Nanobody mutations against a DnaA-like protein

The target is a DnaA-like protein from Dysgonomonas.

Target sequence: MLEDKILKPQLTDLQHIPMLYDWHKSIASEIKDFPDKDSTEYKQVFLFCILILYCPRALTDDFMIRGLRQHLAILFNLSPSHISNLIKNISFYYKKYSKFRNDCDTVLAEIQFRIEKRILELIQRK

Starting nanobody (VHH), numbered sequentially along the chain: QVQLVESGGGLVQAGGSLRLSCAASGFTVSRYSMAWFRRAPGKEREFVAYIFWTGGRTEYTDSVKGRFTISRDHAKNTVSLQMNSLRPEDTAVYYCAKIEIDLGRYYEYWGQGTRVTVSA

Computed backbone of the complex, before any changes:
Amino acid sequence: MLEDKILKPQLTDLQHIPMLYDWHKSIASEIKDFPDKDSTEYKQVFLFCILILYCPRALTDDFMIRGLRQHLAILFNLSPSHISNLIKNISFYYKKYSKFRNDCDTVLAEIQFRIEKRILELIQRK
Amino acid sequence: QVQLVESGGGLVQAGGSLRLSCAASGFTVSRYSMAWFRRAPGKEREFVAYIFWTGGRTEYTDSVKGRFTISRDHAKNTVSLQMNSLRPEDTAVYYCAKIEIDLGRYYEYWGQGTRVTVSA
Repeated sequence: MLEDKILKPQLTDLQHIPMLYDWHKSIASEIKDFPDKDSTEYKQVFLFCILILYCPRALTDDFMIRGLRQHLAILFNLSPSHISNLIKNISFYYKKYSKFRNDCDTVLAEIQFRIEKRILELIQRK
Repeated sequence: QVQLVESGGGLVQAGGSLRLSCAASGFTVSRYSMAWFRRAPGKEREFVAYIFWTGGRTEYTDSVKGRFTISRDHAKNTVSLQMNSLRPEDTAVYYCAKIEIDLGRYYEYWGQGTRVTVSA
């Protein structure tokens, strides 16, 4: 299941991260029993999605692309080391806890749908 | 080697139905978003239907909503387009496409197409 999601990165432009977080907040507000907005779990669902989109190797290896940690630190107003701590156990939580996995899958699918819809709009104009 | 082979096209009267099929090889259809496009005589290629990589969510161009249904069969590694209530305006060559997103760009992998003709 996680291995099916760890493919090539789909995005490279880190400037889109604030927009993706706005989407996350909108999507999260429609999910039953989603973690509280101020919780660690709320941030970790988003971080899972960002890693799949920008740096899927970070879920299996001690690897991070240049600049991603800094953008996330700015977004959350946290230190880069705090971002690393939030990421550290995401792969384990995803495999172990069904509620966390289901929330991740739901949010990721919706974010990917919105990205692909934007790409479809570009395809249609050609 | 990625290959997409469309089939099921033909001649049908207005109001009729047709089911197109797209056999995929070289990749697993459930791991990618798949789409149908069409090209009517003298017109540019247009989007018809899209099935999302996960969750099975779909999108359609407005002119086919409620009439066309995209689906996939994981066991057969195929994508299908059920076309109901066909109109002469649906006359086109229909193409199956694999959509792959990589490093901030996307790629379309196309079949050869199957011709659909809808007579009045």

All structures and binding effects here are computed predictions, not measurements.

Design 1 is R31T+S33A, in the binder's CDR1. R31 grazes target L7, and S33 hydrogen bonds to target E116. The pair has essentially no predicted effect on binding, so the starting nanobody remains the current lead. T31 rests against target L7, A33 loses the hydrogen bond, and the CDR3 contacts rearrange. Gains and losses may cancel.

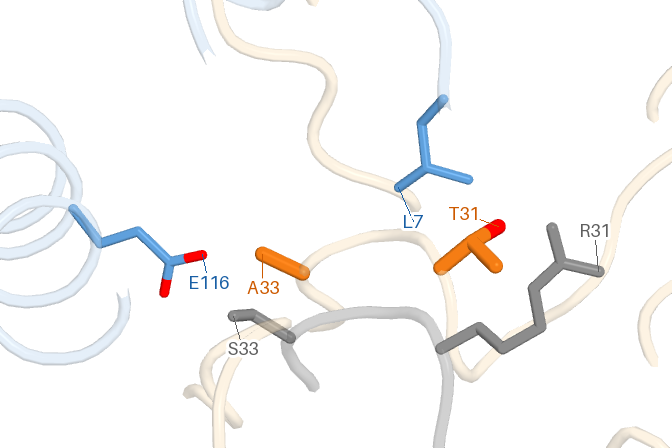
R31T+S33A near target L7 and E116, with old side chains gray, new ones orange and target residues blue. Only one of the repeated predictions is pictured each time, with dashes for its possible hydrogen bonds; the text goes by what most predictions agree on, which may be fewer bonds.

Design 2 is G104M+Y106I, in CDR3. G104 forms a backbone-to-backbone hydrogen bond with target Q10, and Y106 lies against target I119 and I123. The predicted change in binding is a decrease. The complex cannot be modeled reliably. Methionine may restrict the loop, or isoleucine may cover the target helix less well than a ring, but the two effects cannot be separated.

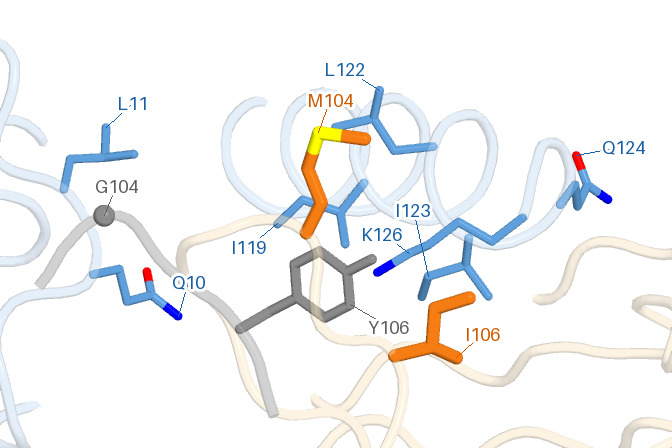
G104M+Y106I overlaid on the earlier pose, near target Q10, I119 and I123.

Design 3 is Y106M alone, replacing the ring that meets target I119 and I123. Predicted affinity is diminished versus the current lead. No dependable binding geometry emerges. Methionine is hydrophobic too, so this patch probably needs something more from tyrosine, such as its broad, rigid face.

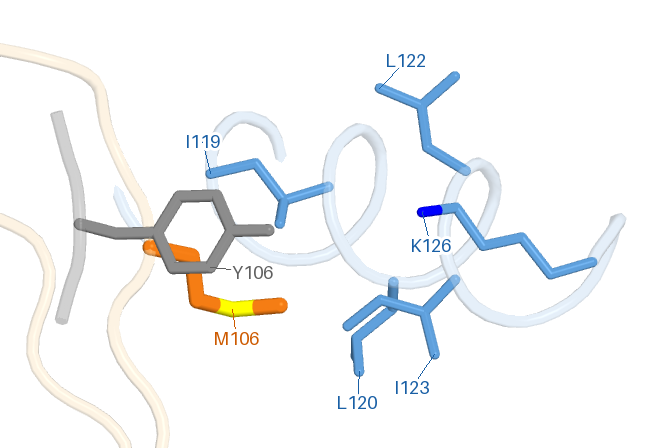
Y106M near target I119, L122, I123 and K126.

Design 4 is G104S, at the glycine whose backbone bonds to target Q10. Modeled binding is on par with that of the current lead, and G104 stays. S104 lacks that bond and only brushes target H16, I119 and L122. Binder L103 moves from target T12 to H16 and M19, while binder D102 trades its salt bridge with target K8 for a hydrogen bond to T12. The loop seems to have a second, comparable arrangement.

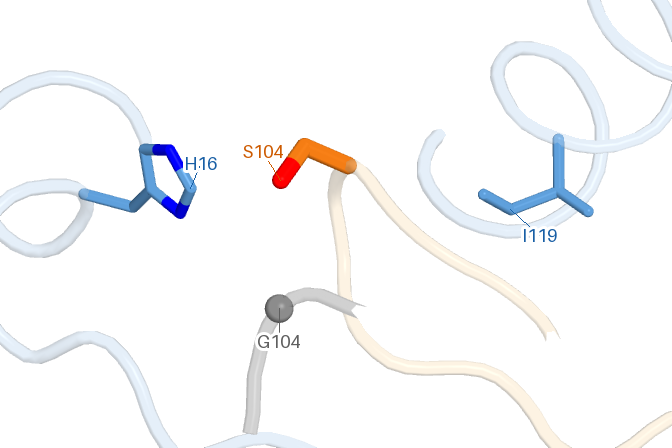
G104S near target H16 and I119, with the old binder overlaid on the new pose.

Design 5 is R31G, removing the side chain that lightly touches target L7. Per the model, it probably does not alter affinity, and it is not kept. G31 makes no persistent contact, and binder I101 loses touch with target E116. The arginine apparently contributes little in this background.

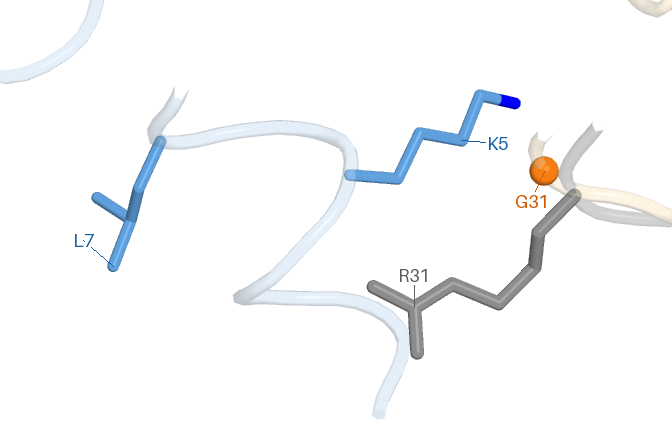
R31G near target K5 and L7.

Design 6 is E59K, in CDR2, where E59 forms a salt bridge with target K117. Our model suggests that the mutation hinders recognition of the target. The binder's placement becomes uncertain. A likely cause is the charge reversal, which turns attraction to target K117 into repulsion.

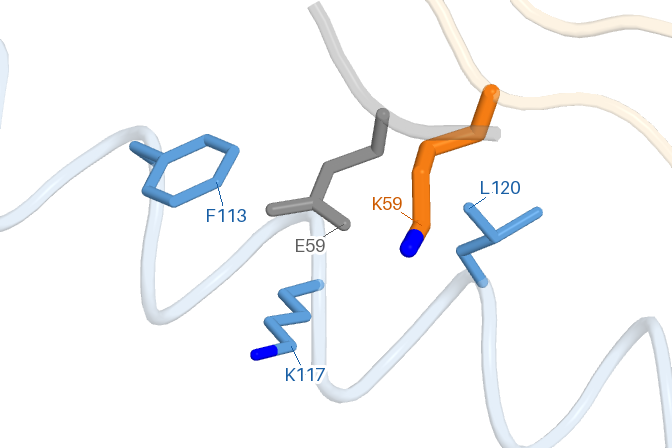
E59K near target F113, K117 and L120.

Design 7 is D102I, in CDR3. D102 lies against target K8 and forms a salt bridge with it. The prediction is favorable, and this design becomes the current lead. I102 still contacts target K8. Binder L103 exchanges its backbone hydrogen bond to target T12 for one to the Q10 backbone, while binder F37 loses contact with target I123. Isoleucine may suit the lysine's hydrocarbon stem and help the two loops pair, and an exposed salt bridge is often worth little in water.

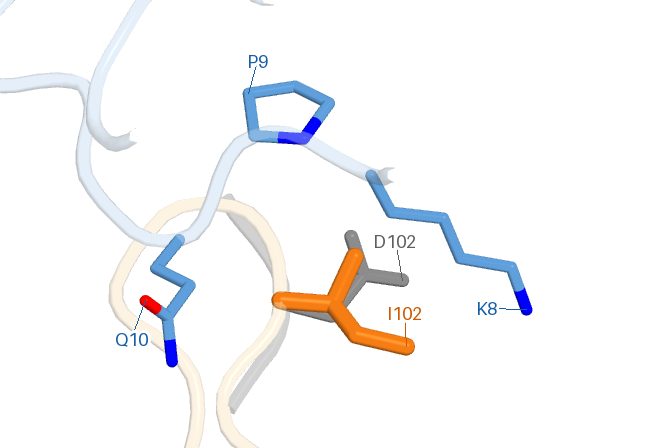
D102I near target K8, P9 and Q10.

Design 8 is L103V. In the current lead, L103 touches target P9 and makes backbone hydrogen bonds with P9 and Q10. Computed binding decreases, so L103 stays. V103 keeps the bond to target P9, loses the one to Q10 and leans on T12. Binder I101 also loses target Q10, although binder F37 and W53 gain contacts. Valine branches right beside the backbone, which may disfavor the shape this loop needs.

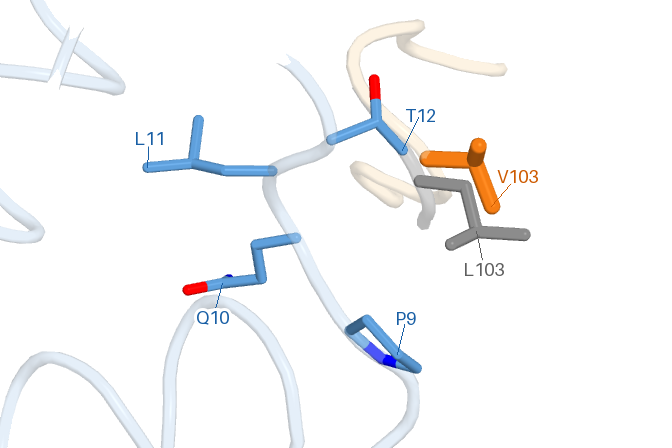
L103V near target P9, Q10, L11 and T12.

Design 9 is I101K, at a CDR3 residue nestled among target Q10, E116 and I119. Predicted affinity is greatly diminished versus the current lead. The model finds no convincing bound arrangement. I101 spans the target's loop and helix, and burying a charge there probably costs more than pairing with target E116 could repay.

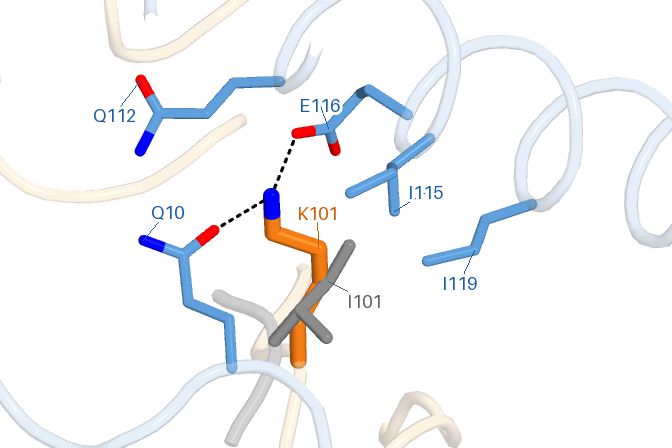
I101K near target Q10, I115, E116 and I119.

Design 10 is I102Y+L103Y. I102 contacts target K8, while L103 touches target P9 and bonds to the P9 and Q10 backbone. Predicted binding is about level with that of the current lead, and neither mutation is kept. Y102 still meets target K8. Y103 lies against target P9 and T12, retaining the backbone bond to P9 but not Q10. Both positions appear to have room for a ring, and losing the Q10 bond need not be costly in itself.

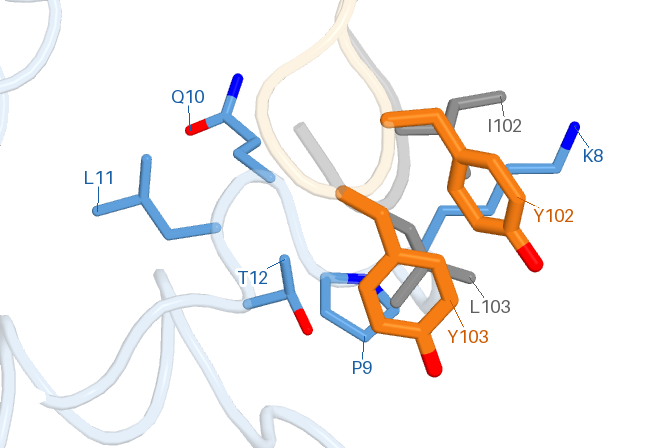
I102Y+L103Y near target K8, P9, Q10 and T12.

Design 11 is F52D, in CDR2. F52 covers A109, Q112, F113 and E116 on the target helix. Per the model, the mutation probably lowers affinity sharply. No trustworthy structure results. Aspartate removes a large nonpolar surface and would put a negative charge near target E116, and either could explain the loss.

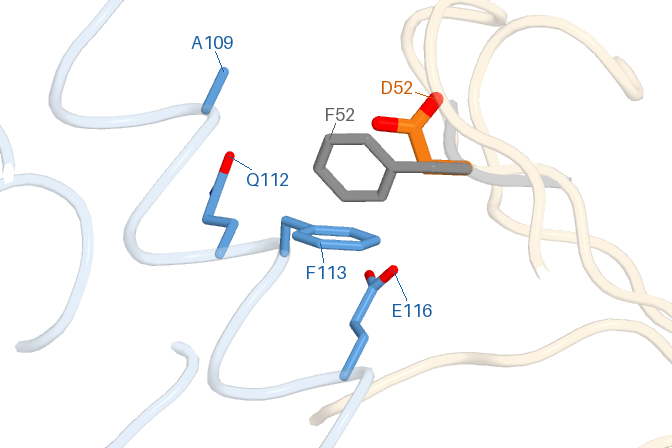
F52D near target A109, Q112, F113 and E116.

Design 12 is F52Y+L103G. F52 sits on that same helical patch, and L103 pairs with target P9 and Q10. Our model suggests that the combination enhances recognition, and it becomes the current lead, with D102I carried along. Y52 keeps target F113 and E116 but reaches K117 and L120 in place of A109 and Q112. G103 holds both backbone bonds without a side chain. Binder W53 gains contact with target Q112 and a hydrogen bond to E116, and binder F37 regains target I123. A better seated ring, a more pliable loop or both may be responsible.

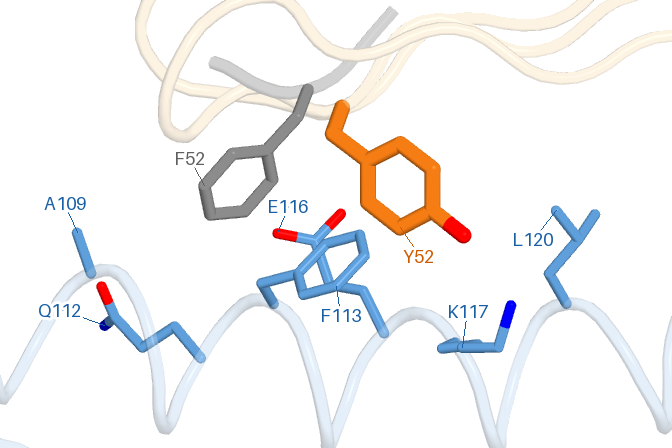
F52Y near target F113, E116, K117 and L120.

Design 13 is Y52L+G104N. Y52 contacts target F113, E116, K117 and L120, and G104 bonds to the backbone of target Q10. The prediction is strongly unfavorable. The binder cannot be placed with any certainty. Leucine may be a poor substitute for the flat ring, or asparagine may disturb the loop pairing, but neither can be blamed individually.

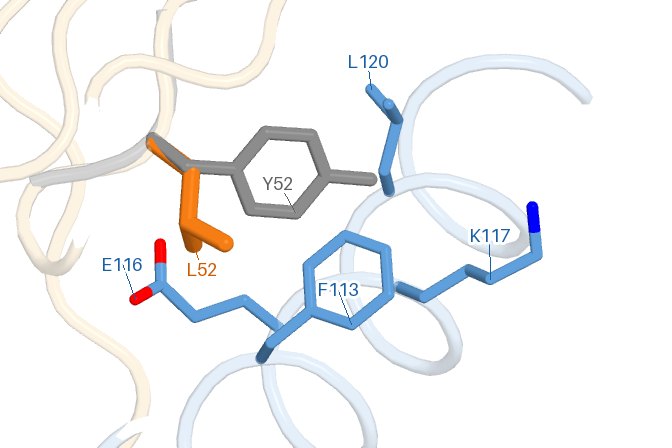
Y52L overlaid on the earlier pose, near target F113, E116, K117 and L120.

Design 14 is W53A, in CDR2. W53 presses against target Q112 and E116 and hydrogen bonds to E116. The computed change in binding is an increase, making this the current lead. A53 bonds to target E116 through its backbone. Binder T54 and R31 gain hydrogen bonds to the target backbone at A109 and I6, respectively, and binder I101 adds contact with target I115. Removing the bulky indole plausibly lets the neighboring residues settle closer.

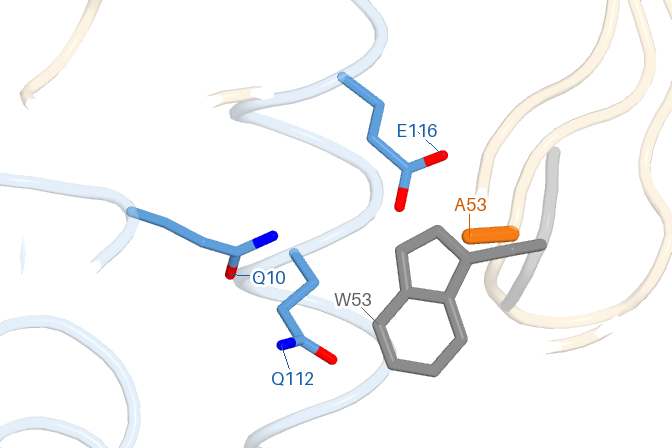
W53A near target Q10, Q112 and E116.

Design 15 is T54F, also in CDR2. T54 touches target A109 and Q112 and hydrogen bonds to E116 and the A109 backbone. Predicted affinity falls far below that of the current lead, so T54 stays. F54 contacts target K5 instead, binder R31 meets target L7, and binder I101 loses target I115. Phenylalanine has no hydroxyl and is probably too large for this polar niche, shifting the binder.

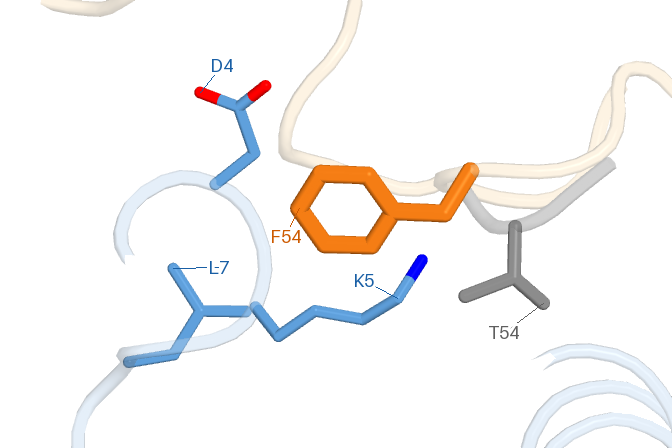
T54F near target D4, K5 and L7, with the old binder overlaid on the new pose.

The best overall is design 14, carrying F52Y+W53A+D102I+L103G. It is predicted to bind far better than the starting nanobody, and its interface is modeled with confidence.

Final sequence: QVQLVESGGGLVQAGGSLRLSCAASGFTVSRYSMAWFRRAPGKEREFVAYIYATGGRTEYTDSVKGRFTISRDHAKNTVSLQMNSLRPEDTAVYYCAKIEIIGGRYYEYWGQGTRVTVSA

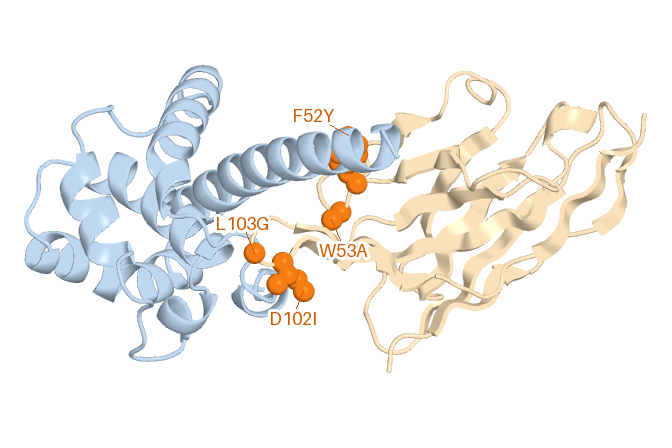
The final complex, with the target pale blue, the binder pale orange and side chains that differ from the start as orange spheres.

The predictions favor a binder that covers the target helix from A109 to Q124 while pairing CDR3 with the target loop from K8 to Q10. Along the helix, they favor aromatic rings at binder positions 52 and 106 and a hydrophobic residue at 101. Binder framework residues F37 and F47, along with Y50 and I99, add cover around target L120 and I123, and binder R57 pairs with target E110, though none of these is tested by mutation. Near target E116, compact residues that can hydrogen bond appear best: binder A53 through its backbone and T54 with its hydroxyl.

Along the target loop, backbone fit seems to matter more than charge pairing. The favored binder combination is a nonpolar residue at 102 against target K8, followed by glycines at 103 and 104, although 103 also accommodates leucine or tyrosine and 104 tolerates serine. The predictions argue against aspartate at binder position 52, a bulky ring at 54, lysine at 59 or 101, valine at 103 and loss of the ring at 106.